Engineer: A lysine on the target's helix stands out, with three polar side chains of the starting nanobody converging on it. The target is a small ubiquitin-related modifier from Glomeraceae.

Target sequence: MAFDDQSSSQIIRTDAVDPFISLRVIGNDRNEMTFRVKKTKPLQKLMEIYSERNGLSIGTLRFLYDGFRIKNDDTPESLEMENGDAIDVMVEQTGGGF

Starting nanobody: QVQLQESGGGLVQPGGSLRLSCAASGSTSSNNVMGWYRQTPGNQRELVATIDLDDIELYADSLKGRFTISRENAENTVYLQMNSLKPEDTAIYYCKYVELLSGGGSLQYWGQGTQVTVSS

Computed backbone of the complex, before any changes:
């Protein structure tokens, strides 16, 4: 932070911060889709778009990051996601179990 | 009811670029996803890219880094910038408009398609 040189270094951080992050969404069939989303936005919309695209109700899917279920109000920022991170999509077991 | 007007297709040499446009008009919704699909003879339409009103972008894995989708929300217009074009990108490119419904489900509208041909 105290260093300032004439080269195009990344010392100044406010202009270089990309508000977007790329996330790889990996389906049960190993198909991969890449989403680019704002880091501060809830992941609910990503999950809704993915579900609609695949012709599935969102309630039939689990979206997992590091093995934990993503909640509607989670954001890339709140989960400390990094660019290129993966979300795994699994089908919920339907029936009498909860 | 939504009408879609596509433009920007044509003939281009390998390595070249094209920019496709799609303008939506009519009874457009405040919760929609617009994007591009493409189709070659004998094959199903395949996803290229989509973008919603919150700038969530979705790309097919096979197009990594060569295509960029963008949106002008005030005009309900989406653009597909296609760079480093290859002969295998030759296809009819269709605009798609998806209205996301409260309670689940969607209404879908397709454009007429615009031909992109990559040939020397």
């Amino acid at each position: 932070m105290a260093f300032d040189d004439q080269s195009s270094s990344q010392i100044i951080r406010t202009d270089a911060v990309d508000p977007f992050i790329s996330l790889r969404v990996i389906g049960n069939d190993r198909n991969e889709m890449t989403f680019r989303v704002k880091k501060t936005k809830p992941l609910q919309k990503l999950m809704e778009i993915y579900s609609e695209r695949n012709g599935l109700s969102i309630g039939t899917l689990r979206f997992l990051y590091d093995g934990f279920r993503i909640k509607n109000d989670d954001t890339p920022e709140s989960l400390e996601m990094e660019n290129g991170d993966a979300i795994d999509v699994m089908v919920e077991q339907t029936g009498g179990g909860f | 009811q939504v009408q879609l007007q596509e433009s920007g297709g044509g003939l281009v040499q390998p390595g070249g670029s094209l920019r496709l446009s799609c303008a939506a008009s009519g009874s457009t919704s405040s919760n929609n996803v617009m994007g591009w699909y493409r189709q070659t003879p004998g094959n199903q339409r395949e996803l290229v890219a989509t973008i919603d009103l919150d700038d969530i972008e979705l790309y097919a894995d096979s197009l990594k880094g060569r295509f960029t989708i963008s949106r002008e929300n005030a005009e309900n217009t989406v653009y597909l910038q296609m760079n480093s074009l290859k002969p295998e990108d030759t296809a009819i490119y269709y605009c798609k408009y998806v209205e996301l419904l409260s309670g689940g489900g969607s209404l879908q509208y397709w454009g007429q398609g615009t031909q992109v041909t990559v040939s020397s």

Analyst: That is target Lys45. Residues are numbered sequentially along each chain, without an antibody scheme. All structures here are computed, and every effect comes from a model's assessment of the interface rather than from measurement.

Engineer: The first round pairs Asp55Tyr and Ile56Pro in CDR2. Asp55 rests against target Phe20, and Ile56 against target Phe35, Val37, Lys45 and Ile49. In the model, does the complex tighten or loosen?

Analyst: It loosens greatly, leaving no reliable pose. Proline may distort the backbone, though either mutation could be responsible.

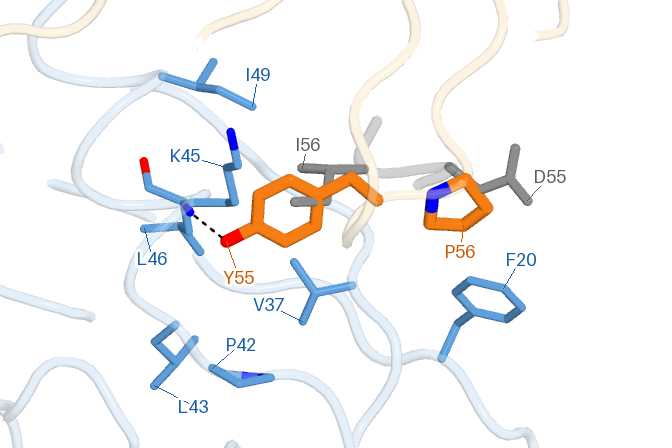
Asp55Tyr and Ile56Pro near target Phe20, Val37 and Ile49, with old side chains gray, new ones orange and target residues blue. In every panel, a dashed line is a polar contact in that particular model; the text counts only contacts that most of the models share.

Engineer: Asp54Gly removes a CDR2 salt bridge to target Lys45. Does predicted affinity improve?

Analyst: Yes, and this becomes the parent sequence. Gly54 only grazes the target, but binder Asp55 gains a backbone hydrogen bond to target Lys38 and contact with Lys41. Glycine probably lets the loop settle into a shape worth more than the lost bridge.

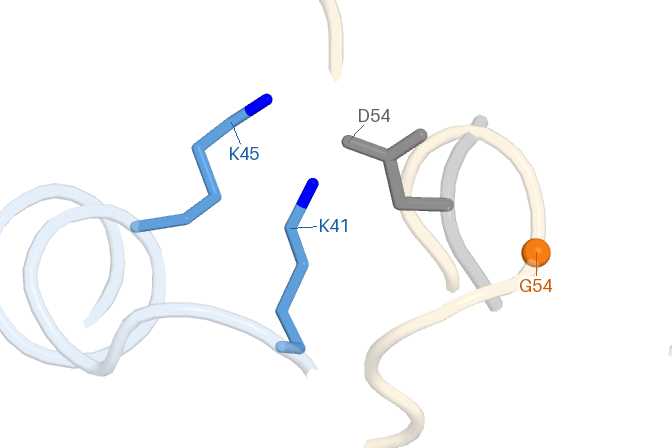
Asp54Gly beside target Lys41 and Lys45.

Engineer: Suppose the parent sequence acquires Ile56Trp and Leu58Phe. Ile56 nestles between the target's strand and helix, and Leu58, also in CDR2, touches target Met33 and Phe35. Which way would binding move?

Analyst: Far downward, the model predicts, with no dependable pose. Two larger rings may overfill the groove.

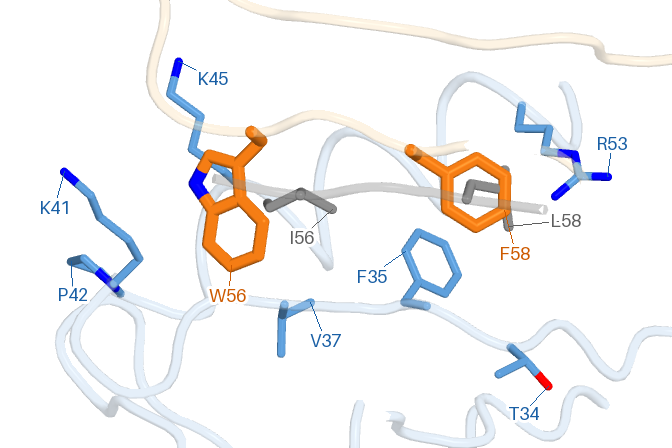
Ile56Trp and Leu58Phe near target Phe35, Val37 and Arg53.

Engineer: In CDR1, Asn31 hydrogen-bonds to target Lys45, while CDR2's Leu53 has no lasting contact. Are Asn31Asp and Leu53Asn likely to reinforce the interaction?

Analyst: Yes, it is predicted to be reinforced, and both carry forward. Asp31 forms a salt bridge with target Lys45, despite the like charge of target Glu48 nearby, and Asn53 brushes target Lys41. The charge pairing may help, but the two effects cannot be separated.

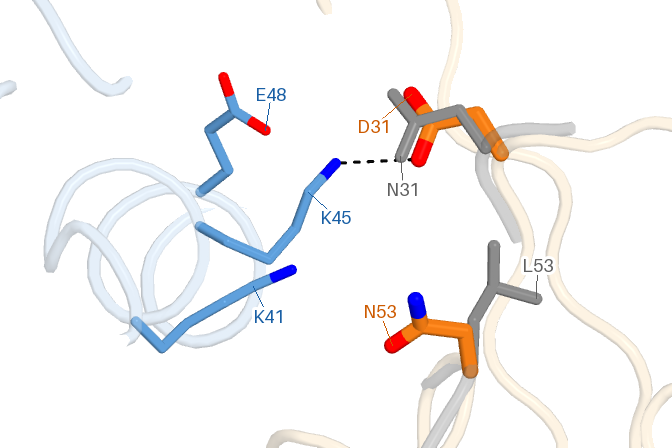
Asn31Asp and Leu53Asn with target Lys41, Lys45 and Glu48.

Engineer: Evaluate Gly54Tyr with Asp55Asn. Gly54 skims target Phe20 and Lys38, while Asp55 now forms salt bridges with target Lys38 and Lys41.

Analyst: The pair is predicted to underperform the parent sequence badly, and its placement is uncertain. Lost charge and lost loop flexibility are both plausible causes.

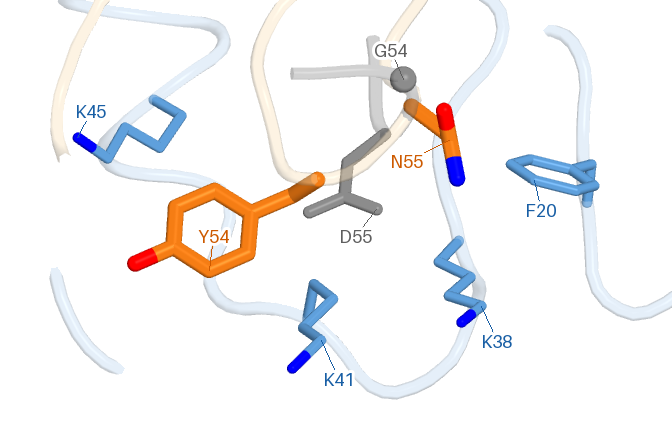
Gly54Tyr and Asp55Asn near target Phe20, Lys38 and Lys41.

Engineer: Val98 in CDR3 leans on target Glu52. Does Val98Asn give better predicted affinity?

Analyst: No, poorer. Asn98 hydrogen-bonds to target Glu52, but binder Gln108 loses its own bond to that residue. Trading one hydrogen bond for another probably fails to repay the lost packing.

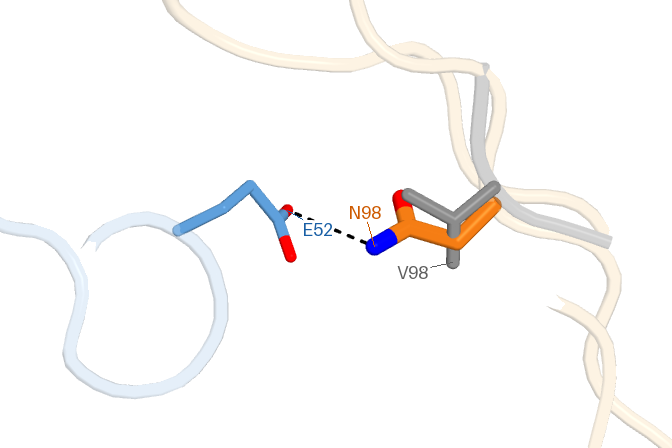
Val98Asn beside target Glu52.

Engineer: Next come Ile56Tyr and Glu57Asp. Ile56 fills the groove, and Glu57 in CDR2 holds target Arg36 by a salt bridge and a backbone hydrogen bond. Is the modelled complex tighter or looser?

Analyst: Much looser, with no trustworthy arrangement. Tyrosine may be too bulky, or aspartate too short to reach the arginine well.

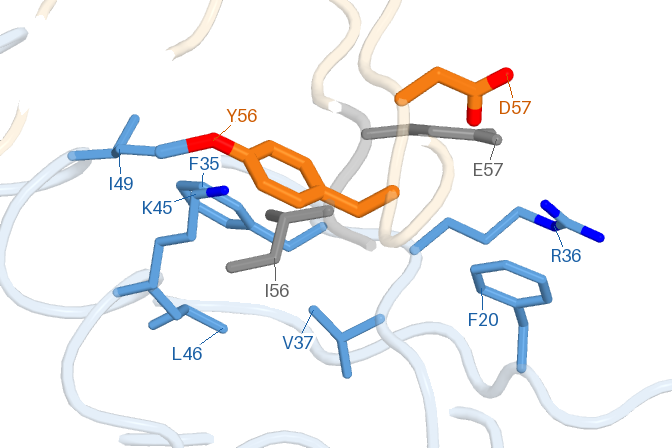
Ile56Tyr and Glu57Asp near target Phe35, Arg36 and Val37.

Engineer: Leu101 in CDR3 has no persistent target contact. Does Leu101Phe improve affinity?

Analyst: No, predicted affinity is steady, and the parent sequence stays. The phenylalanine also finds no partner, which probably explains the indifference.

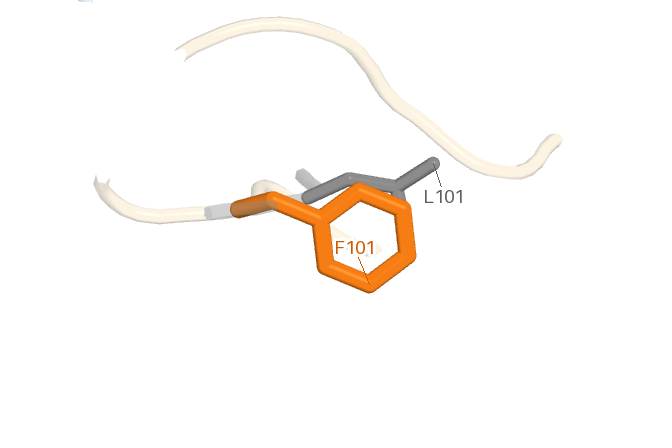
Leu101Phe, with no target residue close enough to draw.

Engineer: Asp55 grips target Lys38 and Lys41, and Leu58 lies on target Met33 and Phe35. Where would Asp55Tyr with Leu58Ile send binding?

Analyst: Steeply downward, in the prediction. Ile58 keeps both neighbours, but Tyr55 gives up the salt bridges and backbone bond, merely grazing target Phe20 and Arg36. That suggests the lost aspartate matters, although isoleucine may contribute.

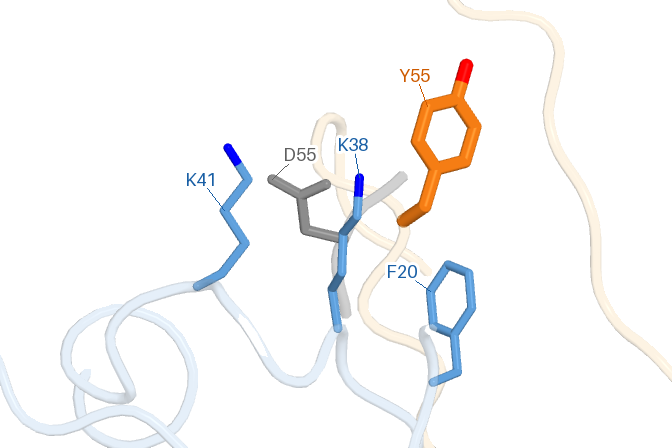
Asp55Tyr near target Phe20, Lys38 and Lys41.

Engineer: At the same two positions, with the same contacts at stake, would Asp55Thr and Leu58Pro reinforce the interaction?

Analyst: No, it is predicted to be severely undermined, without a credible pose. Threonine cannot form salt bridges, and proline could disrupt the backbone that runs alongside the target's strand.

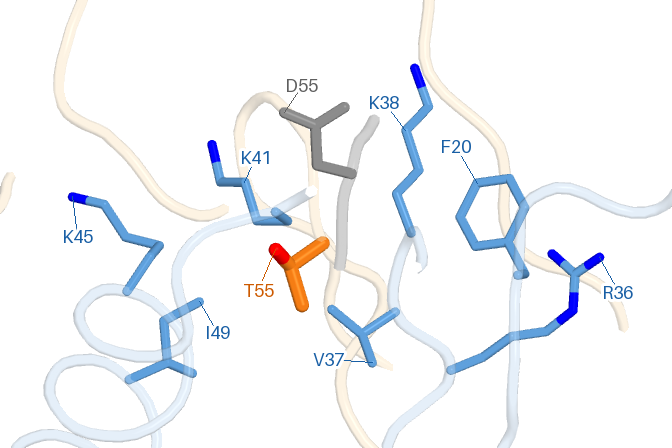
Asp55Thr, laid onto the parent pose, near target Lys38 and Lys41.

Engineer: How does Gly54Asp with Gly105Leu compare? Gly54 only skims the target, and Gly105 in CDR3 has no steady contact.

Analyst: It probably falls far short of the parent sequence. Leu105 finds no partner. Asp54 regains its bridge to target Lys45, but binder Asp55 loses its backbone bond and packing with target Lys38. This reverses the earlier rearrangement, pointing to position 54, though Leu105 is untested alone.

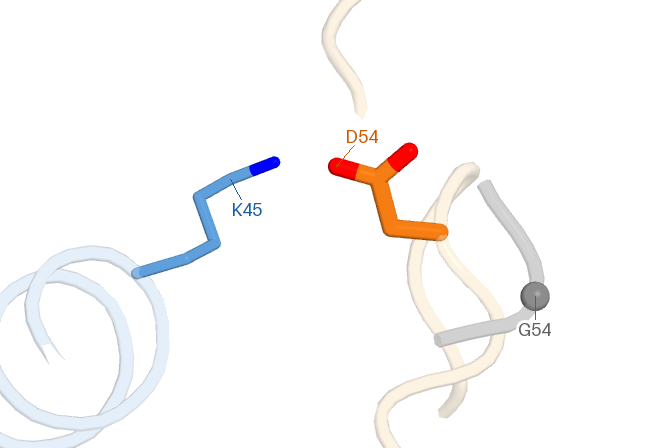
Gly54Asp beside target Lys45.

Engineer: Binder Val33 in CDR1 touches target Ile49, and Ile56 touches target Phe35, Val37, Lys41, Lys45, Leu46 and Ile49. Do Val33Leu and Ile56Val give better affinity?

Analyst: Yes, better predicted affinity, making this the parent sequence. Leu33 still meets target Ile49, and Val56 keeps every neighbour except Leu46. Binder Asp52 gains packing on target Lys45, and Leu58 on target Arg53. Enlarging one side chain while trimming the other may seat the binder more snugly.

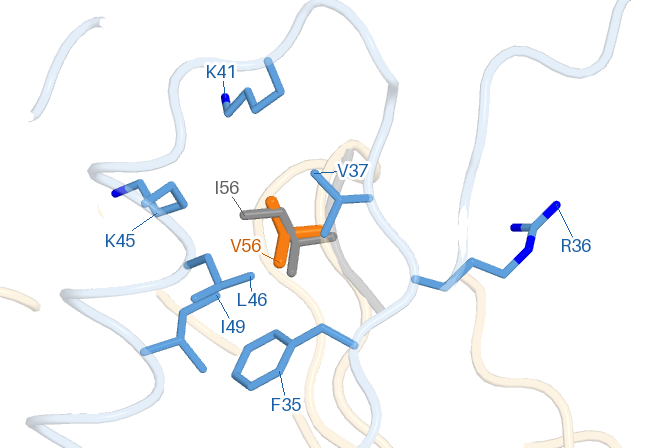
Ile56Val among target Phe35, Val37, Lys45 and Ile49.

Engineer: Binder Asp52 in CDR2 bridges to target Lys41 and rests on Lys45. Leu58 touches target Met33, Phe35, Ile49 and Arg53. Do Asp52Asn and Leu58Ile tighten or loosen the modelled complex?

Analyst: They loosen it. Asn52 loses the bridge, binder Asp55 also loses its bridge to target Lys41, and Ile58 retains only target Met33 and Phe35. Both charge and side-chain reach may matter.

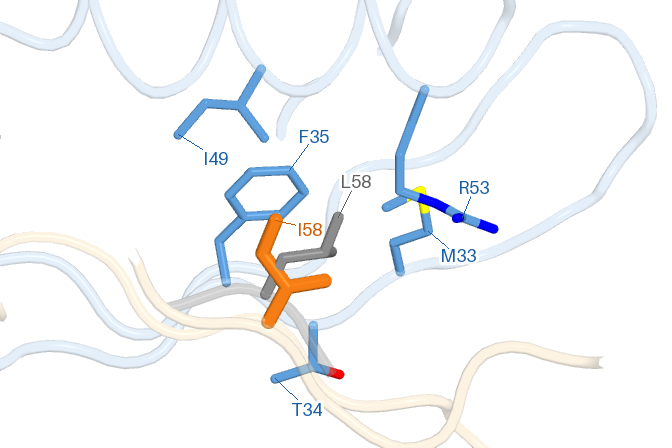
Leu58Ile near target Met33, Phe35, Ile49 and Arg53.

Engineer: Does Leu58Asn alone, amid those four target neighbours, improve affinity?

Analyst: No, predicted affinity drops sharply, and no convincing pose emerges. Asparagine is close to leucine in size, so the likely problem is a polar amide on a largely hydrophobic patch.

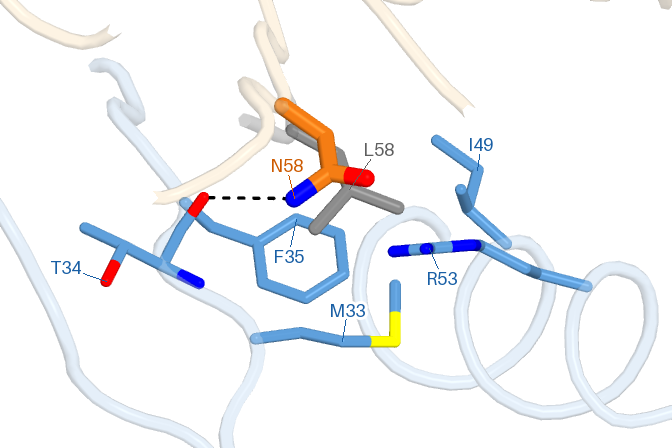
Leu58Asn near target Met33, Phe35 and Ile49.

Engineer: Glu57 pairs with target Arg36, and Leu100 in CDR3 rests on target Glu52. Which way would Glu57Arg with Leu100Val move binding?

Analyst: Most likely far downward, and the model cannot place the binder reliably. Arginine facing arginine would turn attraction into repulsion, though the shorter valine could also cost packing.

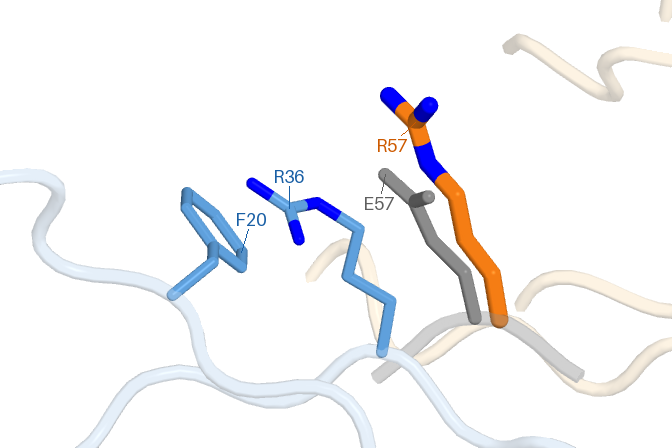
Glu57Arg near target Phe20 and Arg36.

Engineer: Gly54 has only glancing contacts, and Val56 occupies the groove by target Phe35 and Val37. Are Gly54Asn and Val56Ile likely to reinforce the interaction?

Analyst: No, the model has it heavily undermined. Asn54 finds no steady partner, binder Asp55 loses its backbone bond to target Lys38, and binder Asp52 its bridge to target Lys41. Ile56 keeps most contacts and served in earlier parents, so the lost glycine is the likelier cause.

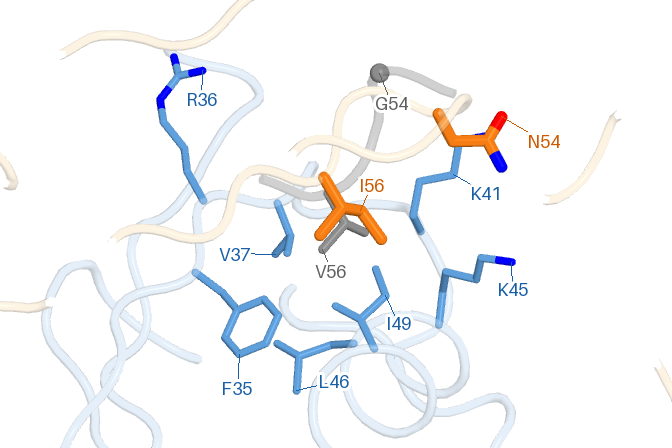
Gly54Asn and Val56Ile near target Val37, Lys41 and Lys45.

Engineer: Evaluate Leu58Trp with Tyr59Thr. Leu58 covers the patch at target Met33 and Phe35, and CDR2's Tyr59 shares a backbone hydrogen bond with target Thr34.

Analyst: The pair is expected to do far worse than the parent sequence, and its pose is unresolved. Threonine could still make a backbone bond, so I suspect tryptophan's bulk.

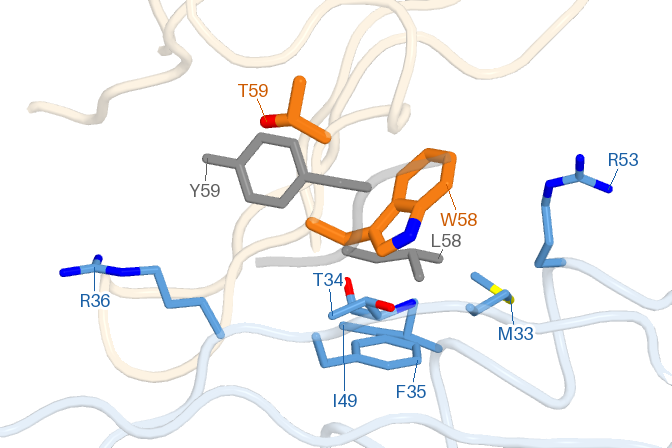
Leu58Trp and Tyr59Thr near target Met33, Thr34 and Phe35.

Engineer: Asp31 bridges to target Lys45 close to Glu48, and Leu58 sits on that same hydrophobic patch. Do Asp31Glu and Leu58Tyr give better affinity?

Analyst: No, much poorer predicted affinity, with no well-defined complex. A ring at 58 again accompanies a large loss, though the longer glutamate might also fit badly.

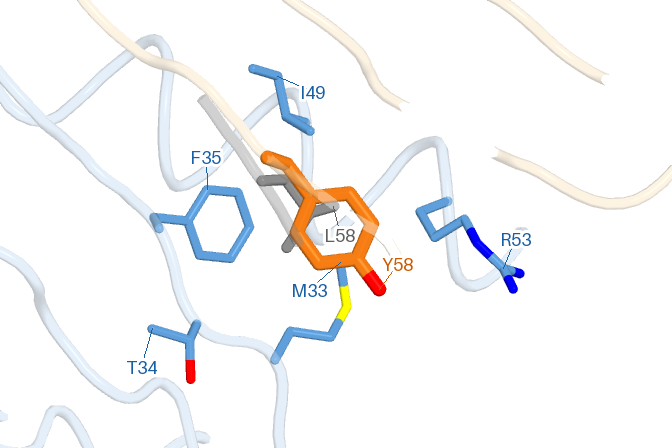
Leu58Tyr near target Met33, Phe35, Ile49 and Arg53.

Engineer: Which design comes out best overall?

Analyst: The one carrying Asn31Asp, Val33Leu, Leu53Asn, Asp54Gly and Ile56Val. It is predicted to bind far better than the start, with a confidently modelled interface.

Final sequence: QVQLQESGGGLVQPGGSLRLSCAASGSTSSDNLMGWYRQTPGNQRELVATIDNGDVELYADSLKGRFTISRENAENTVYLQMNSLKPEDTAIYYCKYVELLSGGGSLQYWGQGTQVTVSS

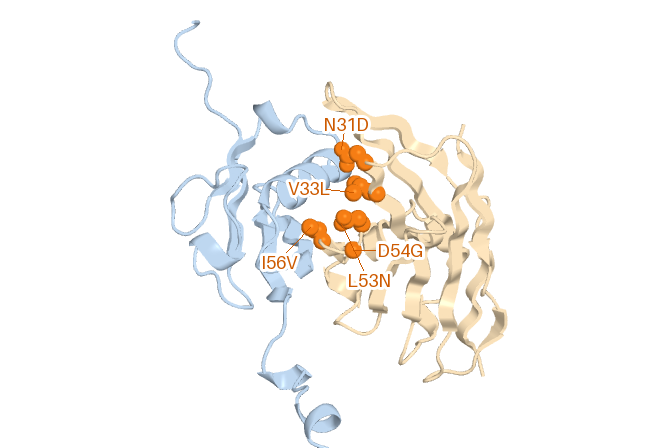
The final complex, with the target pale blue, the binder pale orange and side chains that differ from the start as orange spheres.

Engineer: What does this target want from a binder?

Analyst: The predictions favor a CDR2 that runs along the target's strand, with backbone bonds from binder positions 55, 57 and 59. They favor modest aliphatic side chains against the hydrophobic groove: valine at 56 and leucine at 58, with leucine at 33 alongside. Acids at binder 31, 52, 55 and 57 complement target Lys45, Lys41, Lys38 and Arg36. Glycine at 54 appears to let the loop fit, and valine at 98 packs on target Glu52.

They disfavor rings or proline at 56 and 58, a polar residue at 58, a side chain at 54, and neutralizing or reversing those acids. Many of those mutations came in pairs, so the individual evidence is firmest for Gly54, Leu58 and Val98.